The starting design was a 69-residue minibinder that laid two helices against an archaeal protein containing a MarR-type helix-turn-helix (HTH) domain.

Target sequence: MIKNPRDEFIQLIVHNSKVQGLDELTSQILAVLFIEPEEIPLEELAEKTGYSLSAVSTASKFLASIGLIKKFRKPGSKKVYLFMEKDMISIGVRILRAKYENVILPTKQVLPGIIEAYKKKEDSEETSKELEIVENYYEQLLSTEKPFKDYMENLDKVEKERKKNRKKSCSHSKENFAEEKEK

Starting binder: SKMTVEELQEMLRERQEEFRQGQRFLIENEDKLSPEEQEQLYAMLEHMFFMNFLLQMYIAQEEEREEKQ

All structures and changes in binding described here were computed, and none was checked by measurement.

The binder's first helix ran past the target's Gly21–Asp23 loop and reached its Thr58 and Lys61. The second helix presented Tyr42, Leu45 and Phe49 to a target patch formed by Leu22, Phe62 and Ile66. Farther along, binder Phe50, Phe53, Leu54 and Met57 met a largely nonpolar surface that included the target's Leu96, Ile104, Phe148 and Tyr151. Each variant was made from the incumbent, the best design so far, and compared with it. Mutations always refer to the binder.

## Variant 1: L45M and Y58S

Once L45M and Y58S were made, the binder was predicted to grip the target more loosely than the starting design did. Met45 lay against the target's Phe62 as leucine had, while Ser58 lost tyrosine's marginal contact with the target's Pro147. Either a more flexible side chain at 45 or a smaller one at 58 could have been responsible.

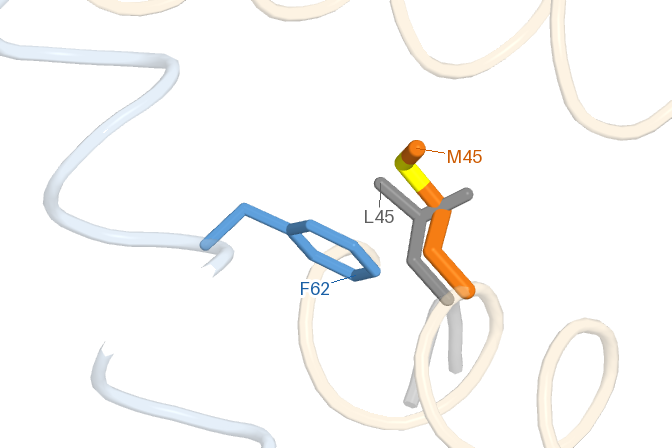
L45M beside target Phe62, with the old side chain in gray, the new one in orange and the target's residues in blue. Only one of the repeated predictions is pictured each time, with dashes for its possible hydrogen bonds; the text follows the consensus of the predictions, so the two can differ.

## Variant 2: E30A and L54I

With E30A and L54I introduced, the design became a much weaker binder in the model. Glu30 had hydrogen-bonded to the target's Thr58 and formed a salt bridge with its Lys61, whereas alanine only grazed Thr58. On the second helix, Ile54 kept leucine's partners, target Thr144 and Phe148. This variant alone could not apportion the loss.

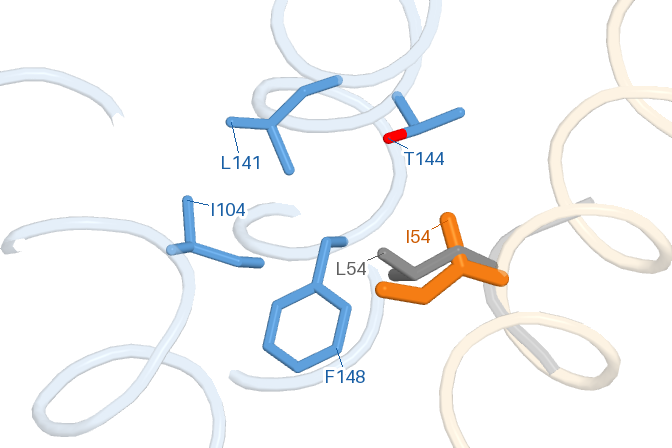
L54I among target Ile104, Leu141, Thr144 and Phe148.

## Variant 3: E30A

Introducing E30A by itself gave essentially no shift in predicted binding, and the incumbent stayed. The hydrogen bond and salt bridge disappeared again, so they were evidently dispensable, as polar contacts competing with water often are. This pointed to L54I as the likely problem in the previous variant. Isoleucine branches closer to the backbone than leucine and may fit less well against the same neighbors.

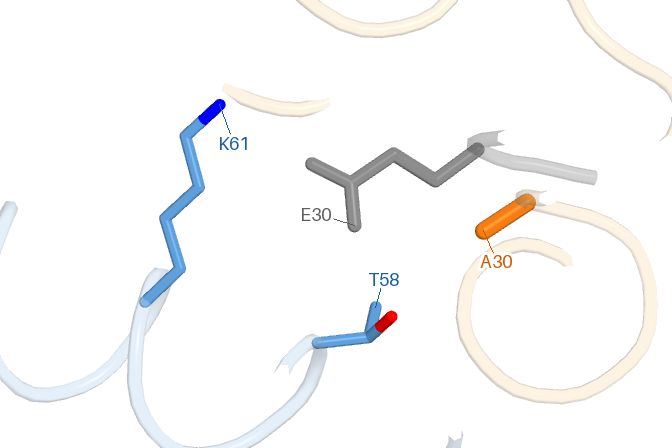
E30A next to target Thr58 and Lys61.

## Variant 4: L26N and E46I

For L26N with E46I, predicted binding went down sharply. Leu26 had rested on the target's Thr58, and Glu46 had lain against its Ile66 while pairing with its Lys99. The mutations made a nonpolar contact polar and removed a charge partner, but the complex could not be modelled reliably enough to show which mattered.

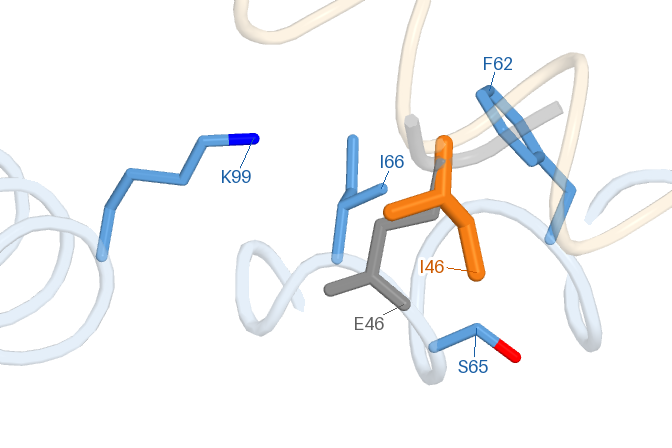
E46I near target Phe62, Ser65, Ile66 and Lys99.

## Variant 5: I27V and Y58H

What happened with I27V and Y58H was that computed binding stayed about level, so neither was kept. Val27 retained isoleucine's contacts with the target's Ala55 and Thr58 and added its Leu25. His58 brushed the target's Pro147 as lightly as tyrosine had. Both sites appeared to tolerate a somewhat smaller residue of similar shape.

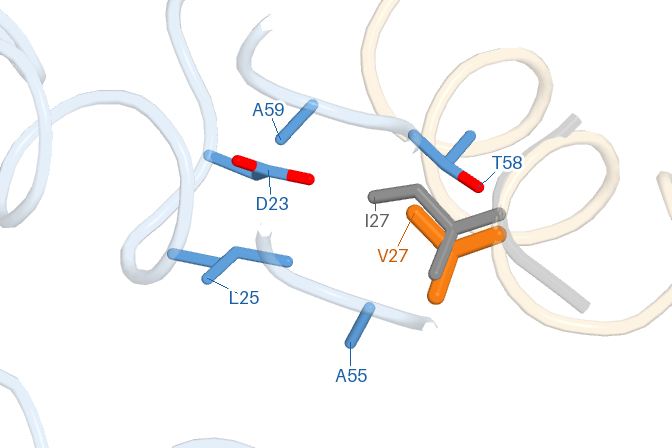
I27V among target Asp23, Leu25, Ala55, Thr58 and Ala59.

## Variant 6: R15E and Q16E

In the calculation, R15E with Q16E seemed to hurt binding badly. Arg15 had hydrogen-bonded to the target's Gln140, and Gln16 to the backbone of its Val19. No trustworthy arrangement emerged for the variant. Glutamate cannot donate a hydrogen bond to a backbone carbonyl as glutamine can, which offered one possible explanation, although the charge reversal at 15 could also have contributed.

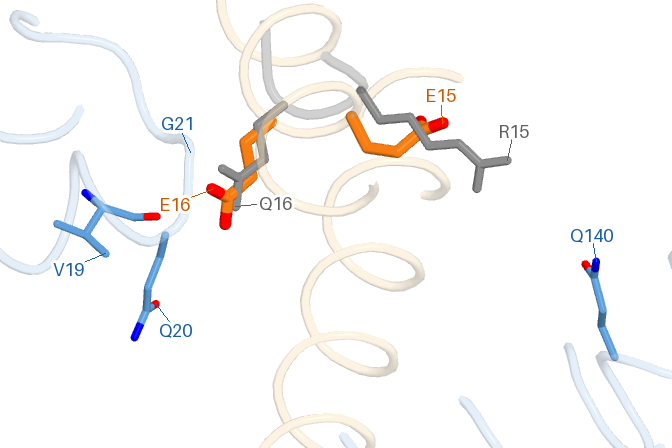
R15E and Q16E with target Val19, Gln20, Gly21 and Gln140.

## Variant 7: Q16I and L54Y

Once Q16I and L54Y were made, the binder was expected to hold the target far more loosely than the incumbent did. Its placement was too uncertain for new contacts to be read. Isoleucine could not supply Gln16's hydrogen bond to the target's Val19, and tyrosine may have been too bulky for Leu54's place against target Thr144 and Phe148.

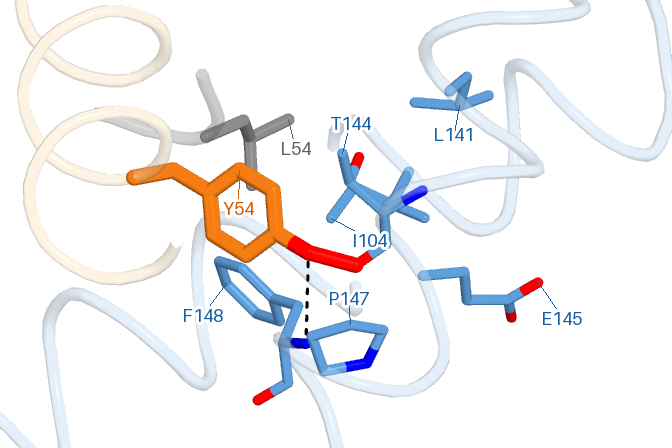
L54Y among target Ile104, Leu141, Thr144, Glu145, Pro147 and Phe148.

## Variant 8: M57I

With M57I, the design became a tighter binder by prediction and took over as the incumbent. Met57, late in the second helix, had leaned only on the target's Tyr151. Isoleucine kept that contact and also engaged the target's Pro147 and Phe148. Its compact, branched side chain probably filled the space among these rings better than a slender, flexible methionine.

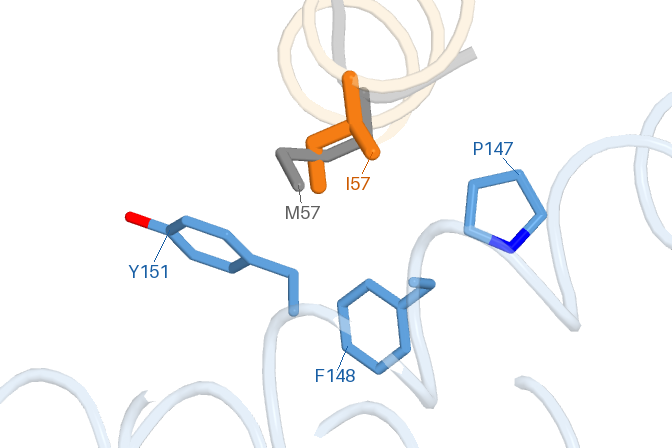
M57I against target Pro147, Phe148 and Tyr151.

## Variant 9: Q16R and E30A

Adding Q16R and E30A brought an improvement in predicted binding, and both were carried forward with Ile57. Arg16 preserved the hydrogen bond to the target's Val19 backbone and reached the backbone of its Gln20 as well. Ala30 again gave up glutamate's polar contacts. Elsewhere, binder Ile27 gained contact with target Ala59, and binder Phe49 with target Phe62. Since E30A alone had been neutral, arginine was the likelier contributor, though it was never tested singly.

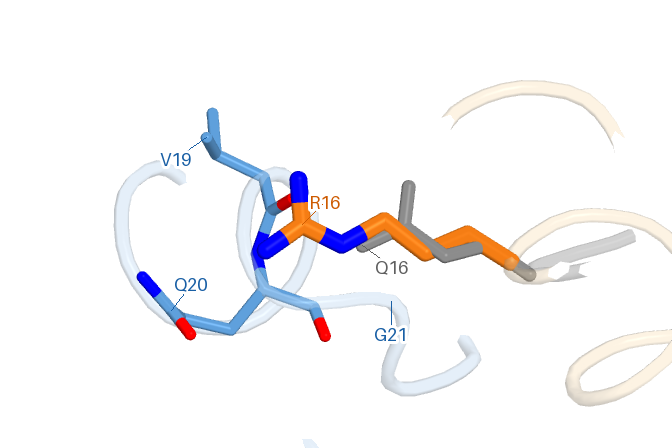
Q16R alongside target Val19, Gln20 and Gly21.

## Variant 10: L54Q

For L54Q, computed binding fell steeply. Glutamine hydrogen-bonded to the target's Thr144 and still touched its Phe148, but the surrounding contacts rearranged. Binder Phe50 left target Ile104 and Phe148 for Ile66 and Ile95, and binder His47 no longer packed against target Tyr137. The new hydrogen bond apparently could not repay the cost of putting a polar amide into a hydrophobic cluster.

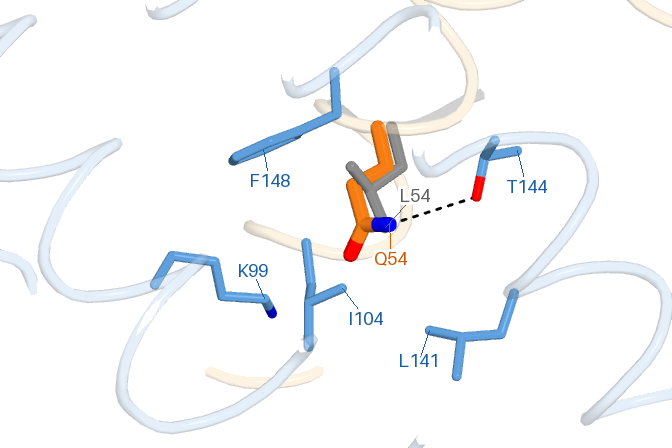
L54Q among target Lys99, Ile104, Leu141, Thr144 and Phe148.

## Variant 11: E10Q

What E10Q did to predicted binding was to leave it roughly where it was, and the mutation was not retained. Neither glutamate nor glutamine at this first-helix position made lasting contact with the target. The distant binder Tyr58 settled against target Thr144, without evident benefit.

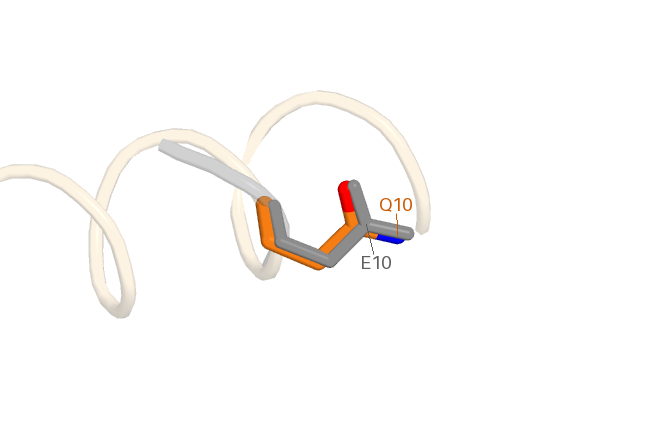
E10Q, with no target residue close enough to be drawn.

## Variant 12: Y42F

Y42F appeared to hurt binding in the model. In the incumbent, binder Tyr42 had by now acquired a hydrogen bond to the backbone of the target's Thr58. Phenylalanine kept the ring against target Lys61 and Phe62 but lost that bond, and binder Phe49 also parted from Phe62. Because only a hydroxyl had been removed, that group probably helped hold this region in place.

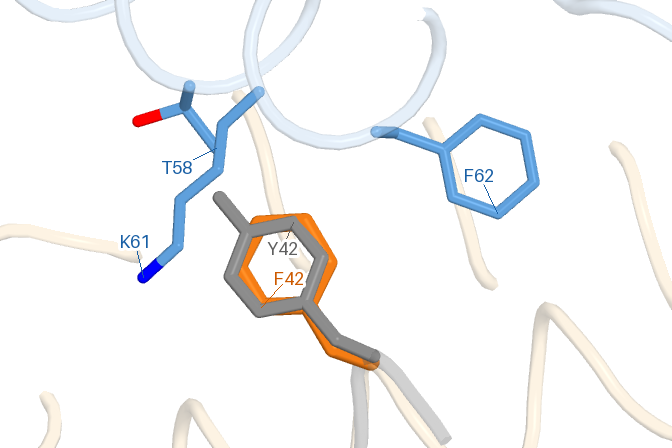
Y42F beside target Thr58, Lys61 and Phe62.

## Variant 13: L26W

Once L26W was made, the modelled grip on the target was much looser than the incumbent's. Tryptophan rested on the target's Thr58 just as leucine had. However, binder Tyr42 shifted toward target Ser65, losing its hydrogen bond to Thr58 and its contact with Phe62. The large indole seemed to have displaced a useful neighbor without finding any new partner of its own.

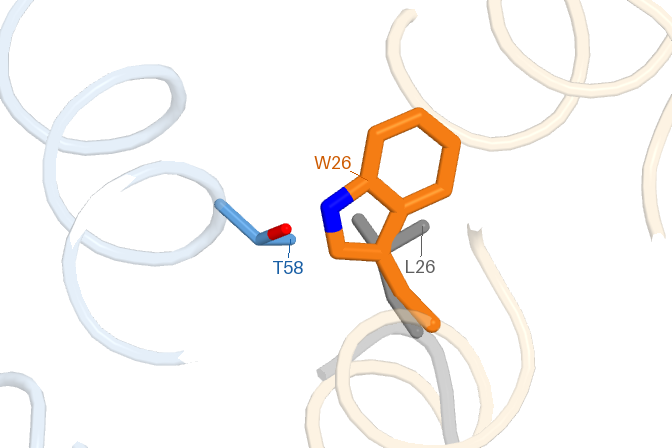
L26W against target Thr58.

## Variant 14: Q38E and L54Q

With Q38E and L54Q introduced, the design became a far weaker predicted binder. Gln38 had made no persistent contact, and glutamate only skimmed the target's Lys61. Gln54 again traded leucine's nonpolar contact with target Thr144 for a hydrogen bond. L54Q had caused a large loss alone, so it probably accounted for this one too.

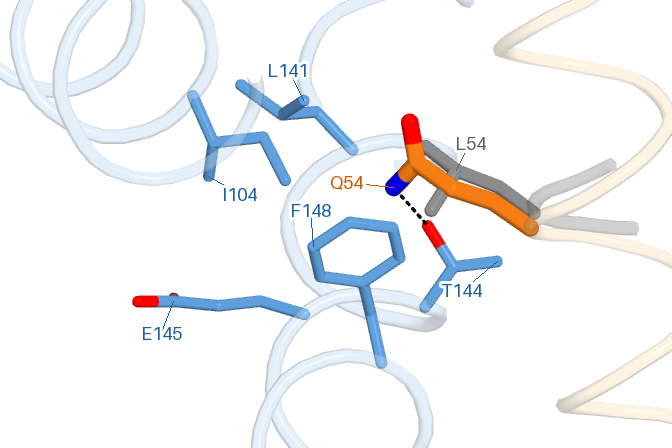
L54Q among target Ile104, Leu141, Thr144, Glu145 and Phe148.

## Variant 15: E46V and Q56S

Introducing E46V and Q56S produced a large decline in computed binding, and no dependable structure of the complex. Valine could not reproduce Glu46's salt bridge with the target's Lys99, and serine was probably too short for the hydrogen bond that Gln56 had been making to target Gln20. Both variants with a branched hydrophobic residue at 46 had fared badly, though each carried another mutation.

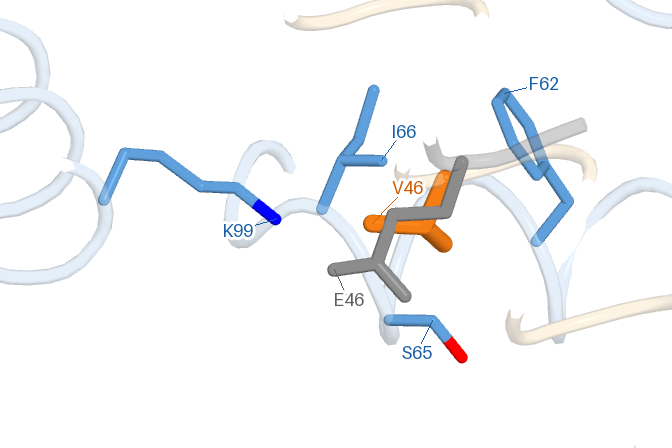
E46V near target Phe62, Ser65, Ile66 and Lys99.

## Variant 16: R20V

For R20V, predicted binding dropped a long way. The incumbent's Arg20 had stretched along the target's Gly21, Leu22 and Asp23 and hydrogen-bonded to the backbone of its Lys18. Valine reached only Asp23. Binder Phe19 also lost contact with target Leu22, and binder His47 its packing on target Tyr137. The loop seemed to call for arginine's length and its hydrogen-bond donors.

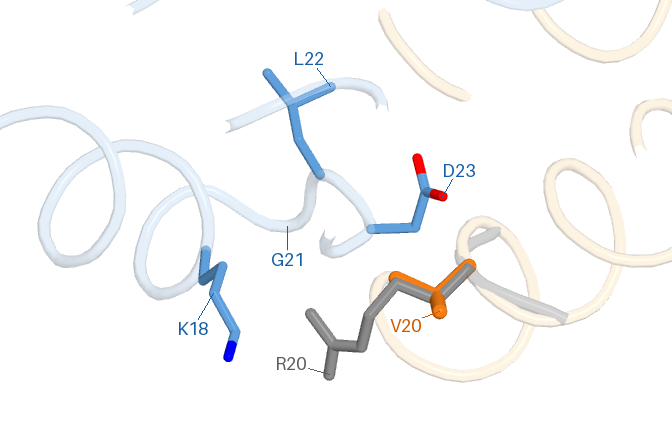
R20V beside target Lys18, Gly21, Leu22 and Asp23.

## Variant 17: R16Q and F19S

What happened with R16Q and F19S was that predicted binding went up, making this variant the incumbent. The restored Gln16 kept the hydrogen bond to the target's Val19 backbone but not the one to Gln20. Phe19 had covered target Gly21, Leu22 and Phe62, whereas serine scarcely met Gly21.

Other residues moved in. Binder Gln23 exchanged its hydrogen bond to target Thr26 for one to the Gly21 backbone and gained contact with Phe62, while binder Phe49 shifted from Phe62 to Gly21. Removing the ring may have let the helices settle closer around the loop, although neither mutation was tested alone.

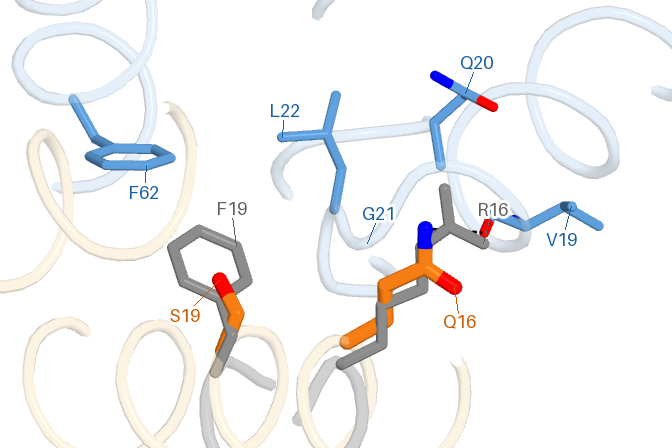
R16Q and F19S with target Val19, Gln20, Gly21, Leu22 and Phe62.

## Variant 18: R15Q and Y42E

R15Q with Y42E seemed, by calculation, to hurt binding. Gln15 lost what had become only a faint contact with the target's Gln140. Glu42 formed a salt bridge with target Lys61, but binder Glu39 lost its own bridge to that lysine, and tyrosine's contacts with target Thr58 and Phe62 vanished. Taken with Y42F, this suggested that the loss came mainly from position 42.

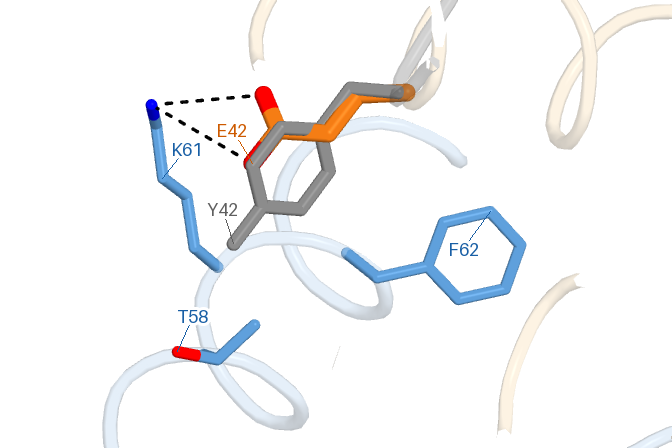
Y42E beside target Thr58, Lys61 and Phe62.

## The final design and what the target favors

Variant 17 was the best design overall. It differed from the start by F19S, E30A and M57I, and it was predicted to bind far better, through a confidently modelled interface.

Final binder: SKMTVEELQEMLRERQEESRQGQRFLIENADKLSPEEQEQLYAMLEHMFFMNFLLQIYIAQEEEREEKQ

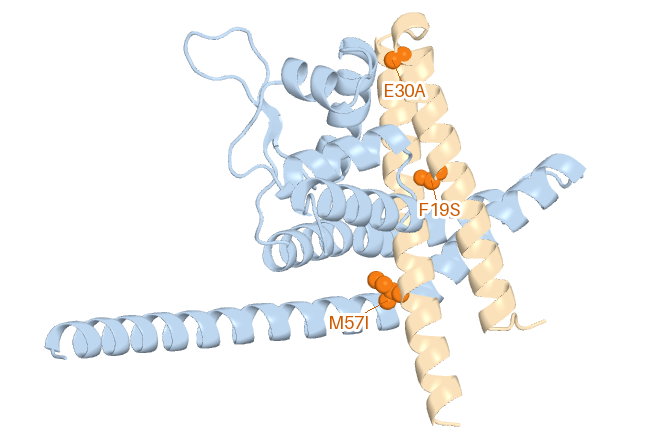
The whole final complex, with the target in pale blue, the binder in pale orange and the side chains that differ from the start as orange spheres.

The predictions favored a closely fitted hydrophobic face on the second helix. Against the target's Thr144, Pro147, Phe148 and Tyr151, this meant leucine at binder position 54 and isoleucine at 57. Every variant that changed the shape, size or polarity of Leu54 did much worse. Binder Phe49, Phe50 and Phe53 extended this face but were never mutated.

Along the target's Lys18–Asp23 stretch, the predictions favored long side chains able to donate hydrogen bonds to the backbone: arginine at binder position 20, glutamine or arginine at 16, and the untested Gln23. The best design paired these with a small residue at 19. Near target Thr58 and Phe62, the preference was for tyrosine at 42, hydroxyl included, and a moderately sized leucine at 26. Glu46 opposite target Lys99 appeared worth keeping, on evidence from paired mutations only, whereas the charges at binder positions 10 and 30 were dispensable.

The changes to avoid, by these predictions, were polar groups in the hydrophobic cluster, bulk that displaced a neighbor, and short or nonpolar replacements for the loop's hydrogen-bond donors. A new hydrogen bond or salt bridge was no assurance of better predicted binding when the packing around it suffered.